The target was a bacteriocin of the lactococcin 972 family, or possibly one domain of it, and the binder was a 120-residue nanobody.

Target sequence: MKIKTLVAAAVVGVAALMPSASQAATAATGGFYWSPDGGAQSASLNDPRSGHCYTLRGTHPPFYAMNATDRTARYYSSAGCSGYRGSVAPGMSGNVTRYVKFG

Starting nanobody: QVQLQESGGGLVQPGGSLRLSCAASGSISEIPAPGWYRQTPGNQRELVATIIGESKAIYADSLKGRFTISRENAENTVYLQMNSLKPEDTAIYYCKYFILGRSSGFSLYWGQGTQVTVSS

Backbone model:
Amino acid sequence: MKIKTLVAAAVVGVAALMPSASQAATAATGGFYWSPDGGAQSASLNDPRSGHCYTLRGTHPPFYAMNATDRTARYYSSAGCSGYRGSVAPGMSGNVTRYVKFG
Amino acid sequence: QVQLQESGGGLVQPGGSLRLSCAASGSISEIPAPGWYRQTPGNQRELVATIIGESKAIYADSLKGRFTISRENAENTVYLQMNSLKPEDTAIYYCKYFILGRSSGFSLYWGQGTQVTVSS
């Protein structure tokens, strides 16, 4: 996806230096919340980075989660976010695996 | 406990407008993503609109700018303005509040639903 930002947005699509190297991943806005142990506690990621693979803490995946961010949360079976299993759209809730990426 | 009360539904002709409101009462600390959802028979509830963060509205793609969500924080109320209503908008509309800081971390609260019927 990206890098830093620039310049007059109008130019971005034309002259951007794309590669963007994994770089400046933009961040989602909002919070992603889950139940790490299936009980009374909650955990959260605030303004999570897009494209970054998060490993959710907790004892008993799958975790019930609420995606209160503006980006889709995609969840995966393996560390490093490989093995796509499903997604939770903005404003939605559902059970997710331990490995989650936004965007 | 938190209680949600929806209002503003009803019968309206195609092309008409309705304004739904959802007032929350009870012990409320932080509401990161209040929203509206709708359900037709035989289907799951689908997102209509939600407010993320302070003011970012997210809408289902199918609405094409016909609906506007807004919130009044001082009154713990969220609104859905629905314009240019079509028969396919007929559904039960539910508000949902996602609330942080309760004794168990987070809770999801749903209203009881308000029927919207668009028919000539």

The site on the target combined strand residues, including Tyr33 to Ser35, Tyr64, Met66 to Thr69 and Gly91 to Ser93, with loop residues such as Thr29, Ala40 to Ser42 and Asp70. Numbering ran sequentially along each chain, not by an antibody scheme. All structures and binding outcomes here were predicted, and none was measured. Mutations were always in the binder, each set being made on the parent, meaning the best design so far.

Design 1 carried p.Phe98Leu and p.Ser104Gly in CDR3. Phe98 had rested against the target's Tyr33, Met66 and Ala68, and Ser104 against its Ala40. As I read it, the pair was a predicted gain for binding, and it became the parent. Leu98 kept target Tyr33 and Met66, the Gly104 backbone hydrogen-bonded to target Ser42, and binder Lys96 reached target Met66. A smaller side chain or a freer loop may have helped CDR3 settle.

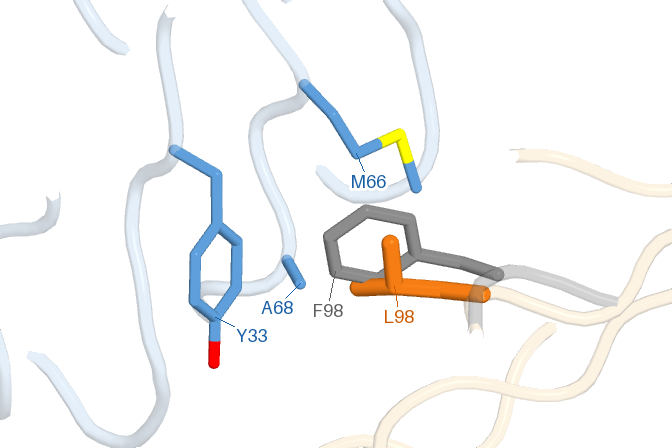
p.Phe98Leu beside target Tyr33, Met66 and Ala68, with the old side chain gray, the new one orange and target residues blue. Here and below, any dashes link polar atoms that lie close in one sampled model; the text follows the consensus of the predictions, so the two can differ.

Design 2 made p.Glu54Lys in CDR2, where the glutamate had no lasting contact with the target. The predicted change in binding was essentially none, and the parent stayed. Lysine found no partner either, which probably explained why reversing the charge mattered so little.

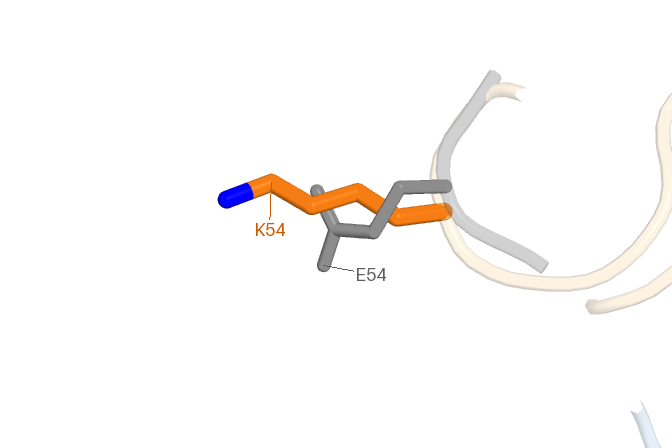
p.Glu54Lys, with no target residue near enough to draw.

Design 3 combined p.Ser103Leu, p.Gly105Ser and p.Phe106Val in CDR3. Ser103 and Gly105 had only brushed the target's Ala40 to Ser42 loop, while Phe106 lay against its Tyr33, Trp34, Ser42 and Tyr64. Benchmarked against the parent, the variant ranked far lower for predicted binding. Val106 retained only target Tyr33 and Ser42, and binder Lys96 and Leu108 also lost contacts. I suspected that valine was too small to span this aromatic patch.

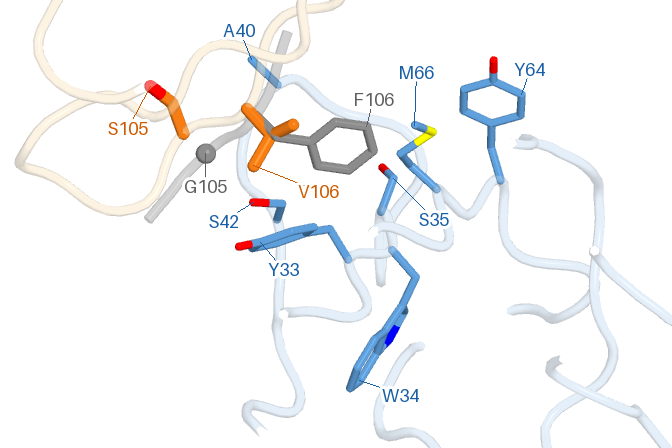
p.Phe106Val and p.Gly105Ser near target Tyr33, Trp34, Ser42 and Tyr64.

Design 4 paired p.Lys56Arg in CDR2 with p.Gly105Ser. Lys56 had formed a salt bridge with target Asp70, and Gly105 had grazed target Ala40 and Ser42. To my eye, this was a loss for modelled binding. Arg56 preserved the bridge and Ser105 still only skimmed the target, so the contacts did not explain the drop.

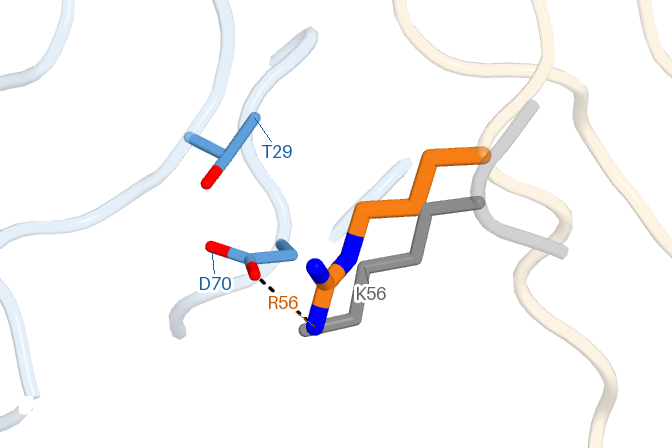
p.Lys56Arg beside target Thr29 and Asp70.

Design 5 introduced p.Ile58Thr, p.Leu98Gly and p.Gly104Pro. Ile58, in CDR2, had leaned on target Asp70, Leu98 on target Tyr33 and Met66, and Gly104 had hydrogen-bonded to target Ser42. The computed change in binding was a decrease. The binder shifted, Thr58 and Gly98 hardly reached the target, and Pro104 met target Gly38 instead of Ser42. Lost hydrophobic bulk and proline's rigid backbone, which lacks an amide hydrogen, could both have contributed.

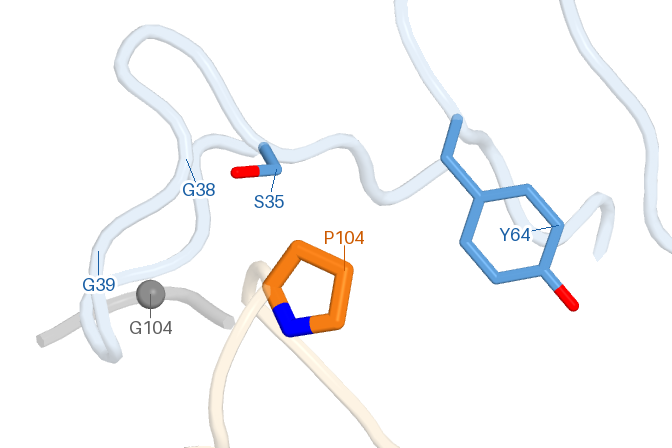
p.Gly104Pro near target Ser35, Gly38 and Gly39, with the old binder laid onto the new pose.

Design 6 joined p.Lys56Arg, at the salt bridge to target Asp70, with p.Leu98Trp, at the contact with target Tyr33 and Met66. Set against the parent, it ranked far lower for predicted binding. No reliable complex emerged, leaving no contacts to read. Arginine had kept the bridge in design 4, so crowding by tryptophan seemed the likelier cause of the lost pose.

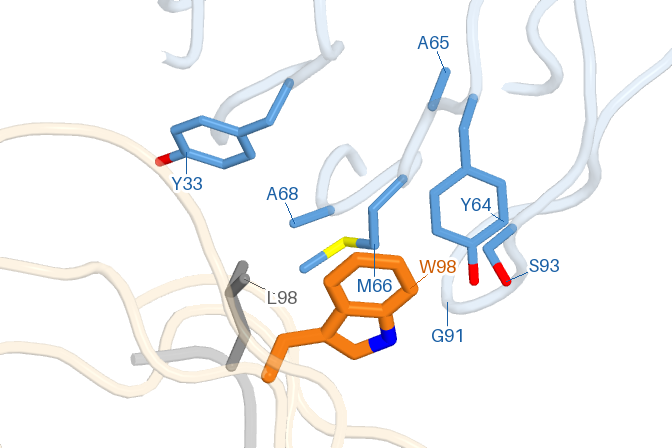
p.Leu98Trp among target Tyr33, Met66, Ala68 and Gly91.

Design 7 carried p.Lys96Ser and p.Gly104Leu in CDR3. Lys96 had touched target Met66 and hydrogen-bonded to the backbone of target Gly91, while Gly104 bonded to target Ser42. I took the result as a predicted loss for binding. Leu104 kept its backbone bond, but Ser96 held no steady contact, and binder Leu108 left target Tyr64. Serine was probably too short to replace lysine.

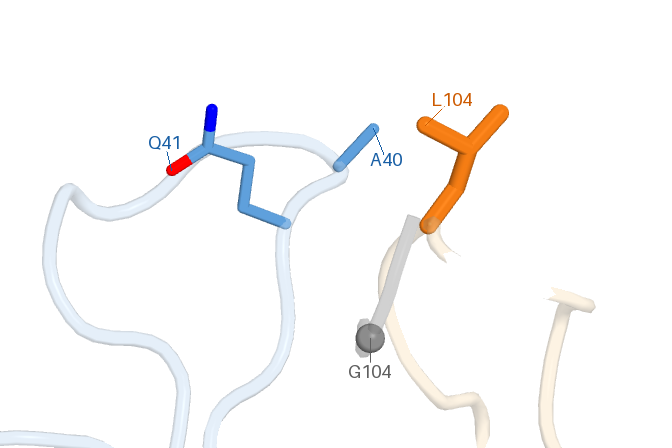
p.Gly104Leu near target Ala40 and Gln41, with the old binder laid onto the new pose.

Design 8 made p.Ser103Gly, p.Gly105Pro and p.Leu108Pro in CDR3. The first two positions had lightly touched the target's Ala40 to Ser42 loop, and Leu108 had covered its Tyr64 and Met66. The modelled effect on binding was a decrease. Gly103 lost touch, Pro105 grazed only target Ala40, and Pro108 only target Tyr64. The prolines may have constrained the loop while leaving target Met66 less covered.

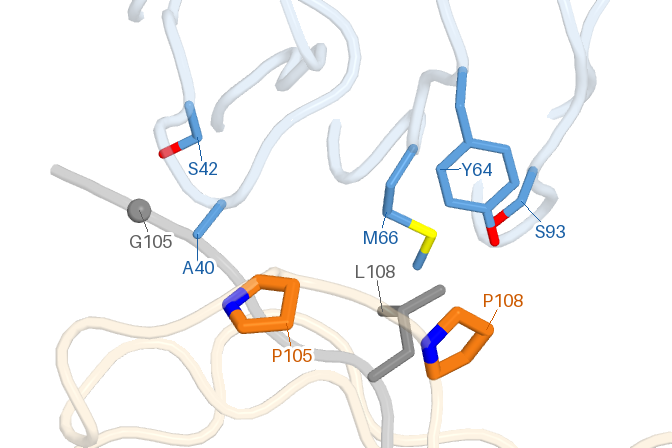
p.Leu108Pro and p.Gly105Pro near target Ala40, Ser42, Tyr64 and Met66.

Design 9 combined p.Pro32Leu in CDR1 with p.Leu98Met and p.Leu108Glu. Pro32 had just reached target Tyr33, Leu98 had met target Tyr33 and Met66, and Leu108 target Tyr64 and Met66. Compared with the parent, it ranked higher for predicted binding and replaced it. Leu32 now sat against target Tyr33, and Met98 stretched across target Met66, Gly91 and Met92. Glu108 hydrogen-bonded to target Tyr64 and Ser93, whose hydroxyls suit a carboxylate, although binder Lys96 lost target Met66. Any of the mutations could have supplied the gain.

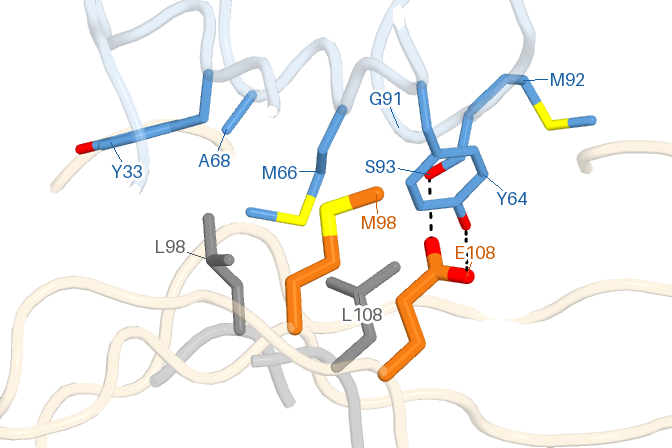
p.Leu98Met and p.Leu108Glu with target Tyr64, Met66, Gly91, Met92 and Ser93.

Design 10 tested p.Ile52Asn alone in CDR2, where isoleucine had lain along target Ala68, Thr69 and Asp70. In my reading, it was a loss for computed binding. The nanobody moved, Asn52 landed on target Tyr33, and binder Lys56 traded its salt bridge with target Asp70 for one with Asp47. A nonpolar side chain here apparently helped hold CDR2 in place.

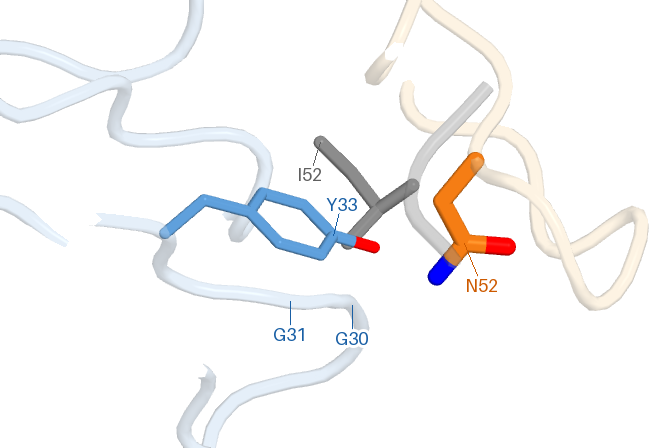
p.Ile52Asn near target Gly30, Gly31 and Tyr33, with the old binder laid onto the new pose.

Design 11 brought together p.Leu32Phe, p.Gly105Arg and p.Phe106Thr. Leu32 had contacted target Tyr33, Gly105 had skimmed target Ala40 and Ser42, and Phe106 had spanned target Tyr33, Trp34, Ser42, Tyr64 and Met66. The predicted change in binding was a large decrease. The complex could not be placed with confidence. Removing the ring at 106 was a plausible cause, echoing design 3, but both designs also replaced Gly105.

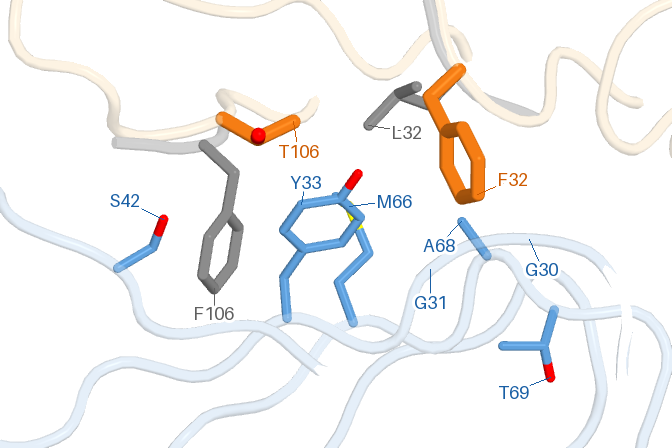
p.Phe106Thr and p.Leu32Phe near target Tyr33, Ser42 and Met66, with the variant laid onto the earlier design's pose.

Design 12 made p.Ile52Val, again at the contact with target Ala68, Thr69 and Asp70. Benchmarked against the parent, it ranked higher for modelled binding and was carried forward. Valine kept those partners, while binder Lys56 added target Thr29 and binder Phe106 added target Ser35. Staying nonpolar while shedding one carbon may have let the surfaces sit closer.

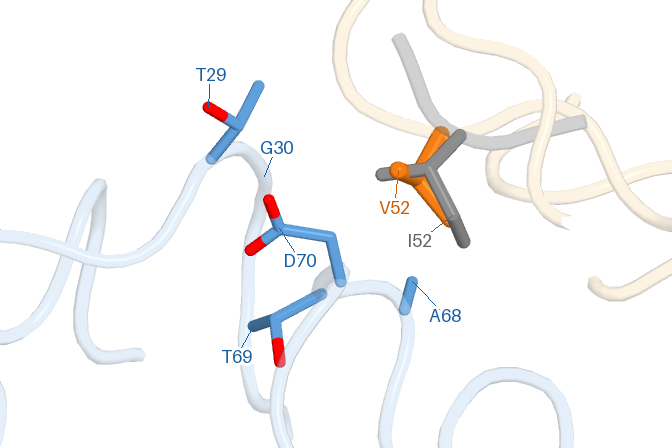
p.Ile52Val beside target Ala68, Thr69 and Asp70.

Design 13 combined p.Leu32Ile, p.Val52Ile and p.Ser107Gly. Leu32 had met target Tyr33, Val52 target Ala68 to Asp70, and Ser107, in CDR3, had brushed target Met66. As I saw it, the set was a predicted loss for binding. Ile32 kept its partner and Gly107 stayed marginal, but Ile52 missed target Asp70, and binder Gly104 and Gly105 lost backbone hydrogen bonds to target Ser42 and Ala40. Undoing the valine probably contributed, and Gly107 may have loosened the loop.

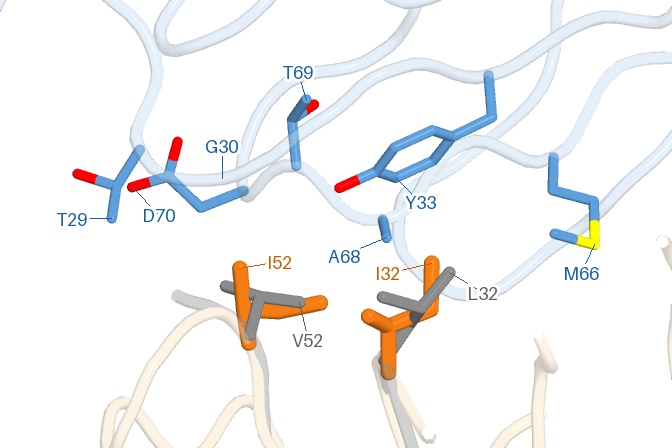
p.Val52Ile and p.Leu32Ile near target Tyr33, Ala68, Thr69 and Asp70.

Design 14 made p.Ser103Asp, at a serine that had only grazed target Ala40 and Gln41. The computed change in binding was negligible, and the parent was retained. Asp103 just reached target Ala40, so this position seemed too peripheral for the charge to matter.

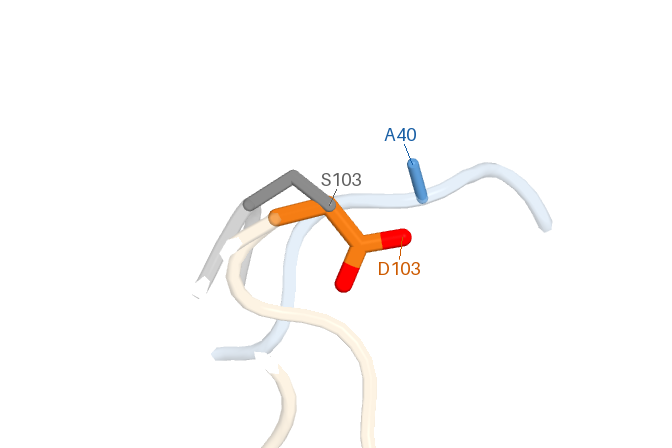
p.Ser103Asp beside target Ala40.

Design 15 carried p.Gly53Tyr in CDR2 with p.Leu100Met and p.Gly105Pro in CDR3. Gly53 had sat close to target Thr29, Gly30 and Ala68, Leu100 against target Tyr33, and Gly105 had shared a backbone hydrogen bond with target Ala40. Relative to the parent, it ranked far lower for predicted binding. The pose changed, with Tyr53 on target Gly30 and Asn46, Met100 away from target Tyr33, and Pro105 out of contact. Tyrosine may have lacked room, and proline cannot donate a backbone hydrogen bond.

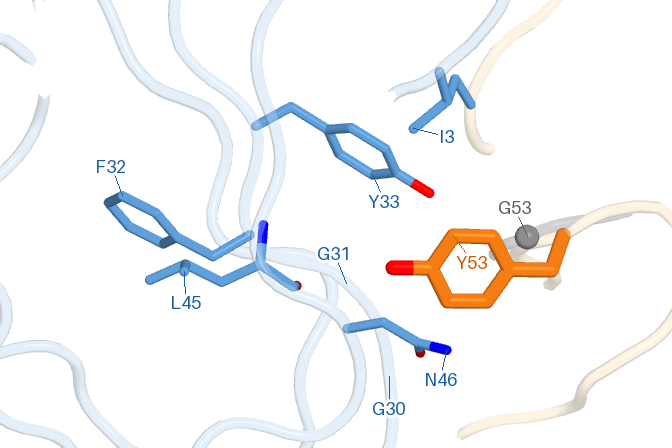
p.Gly53Tyr near target Gly30, Tyr33 and Asn46, with the old binder laid onto the new pose.

Design 16 joined p.Thr50Val and p.Glu54Lys in CDR2 with p.Ser107Ala. Thr50 had scarcely touched target Gly91, Glu54 had no steady partner, and Ser107 had skimmed target Met66. I read this as a gain for predicted binding, and it became the parent. Val50 settled against target Gly91, while Lys54 stayed free and Ala107 marginal. Swapping threonine's hydroxyl for a methyl seemed the likeliest help, though it was never tested alone.

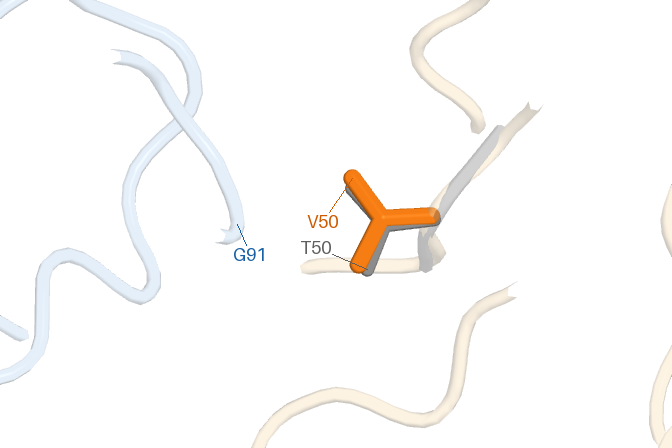
p.Thr50Val beside target Gly91.

Design 17 introduced p.Gly53Ser, p.Lys56Gln and p.Leu100Phe. Gly53 had grazed target Thr29, Gly30 and Ala68, Lys56 had touched target Thr29 and bridged to Asp70, and Leu100 had met target Tyr33. The modelled change in binding was a steep decrease. In a shifted pose, Ser53 and Gln56 retained only target Thr29, and Phe100 moved to target Ser42. Neutral glutamine could not form the salt bridge, which was probably part of the cost.

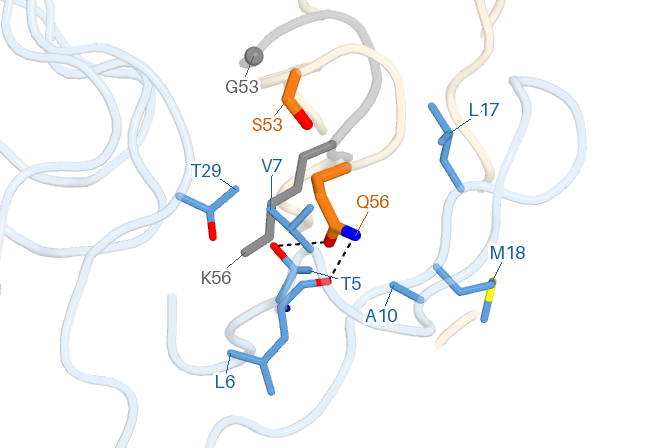
p.Lys56Gln and p.Gly53Ser near target Leu17, Met18 and Thr29, with the old binder laid onto the new pose.

Design 18 made p.Ala33Leu in CDR1, where the alanine had lightly touched target Ala68. Set beside the parent, it ranked lower for computed binding. Leu33 contacted both Ala68 and Gly91 on the target, so the contacts alone did not account for the result. The space may simply have been too tight.

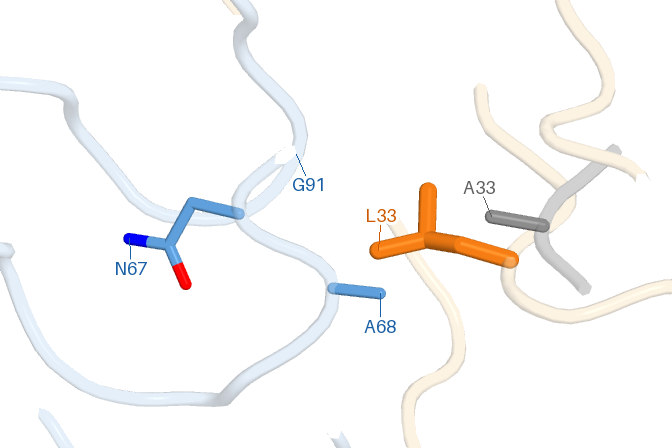
p.Ala33Leu near target Asn67, Ala68 and Gly91.

Design 19 combined p.Val52Glu, p.Leu100Phe and p.Ser103Gly. Val52 had rested on target Ala68 to Asp70 and Leu100 on target Tyr33, while Ser103 had brushed target Gln41. To my mind, it was a large predicted loss for binding. The binder moved, Glu52 hydrogen-bonded to target Tyr33, Phe100 went to target Ser42, and Gly103 touched nothing steadily. Binder Lys56 again left target Asp70 for Asp47, as in design 10, suggesting that a polar residue at 52 dislodged CDR2.

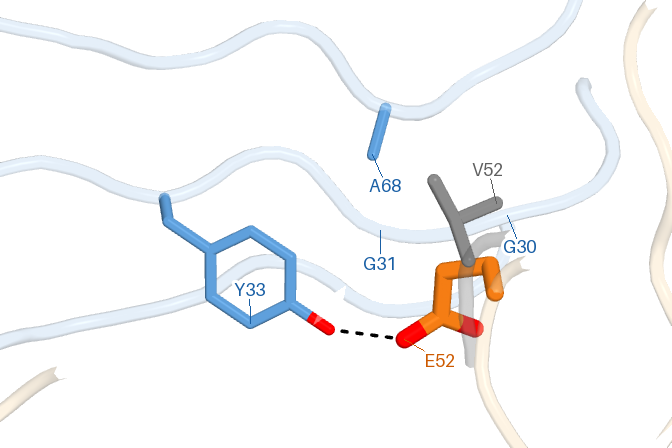
p.Val52Glu near target Gly30, Tyr33 and Ala68, with the old binder laid onto the new pose.

Design 16 was the best overall, ranking far above the start for predicted binding, with a confidently modelled interface. It carried p.Pro32Leu, p.Thr50Val, p.Ile52Val, p.Glu54Lys, p.Phe98Met, p.Ser104Gly, p.Ser107Ala and p.Leu108Glu.

Final nanobody: QVQLQESGGGLVQPGGSLRLSCAASGSISEILAPGWYRQTPGNQRELVAVIVGKSKAIYADSLKGRFTISRENAENTVYLQMNSLKPEDTAIYYCKYMILGRSGGFAEYWGQGTQVTVSS

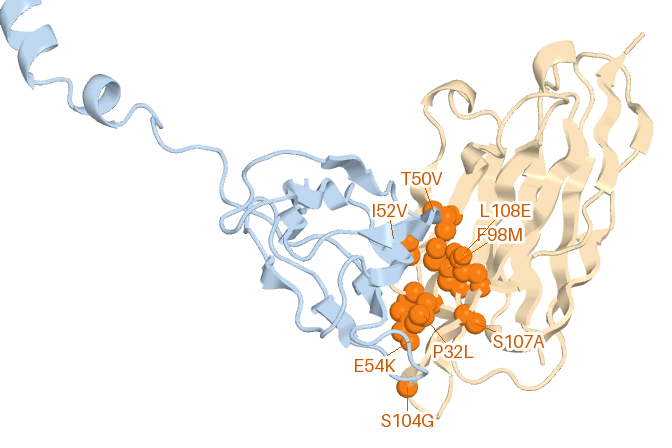
The whole final complex, with the target pale blue, the binder pale orange and the side chains that differ from the start as orange spheres.

The predictions favored nonpolar cover of the target's strands: binder Phe106 across the patch around target Tyr33, Trp34 and Tyr64, leucines at binder 32 and 100 against target Tyr33, and a flexible methionine at binder 98 over target Met66, Ala68, Gly91 and Met92. In CDR2 they favored compact valines, with Val52 along target Ala68 to Asp70 and, less certainly, Val50 at target Gly91.

The favored polar contacts ran from binder Lys56 to target Asp70, from binder Tyr37 and Lys96 to the target's Gly91 backbone, and from binder Glu108 to target Tyr64 and Ser93. Binder glycines at 104 and 105 offered their backbones to target Ser42 and Ala40, while binder positions 54 and 103 tolerated changes in charge.

The clearest things to avoid, each modelled alone, were polar asparagine at binder 52 and bulky leucine at binder 33. On evidence from combined mutations only, the predictions also disfavored losing the ring at 106, replacing Lys56, Lys96 or Leu100, putting tryptophan or glycine at 98, enlarging Gly53 or Gly105, and adding prolines to CDR3.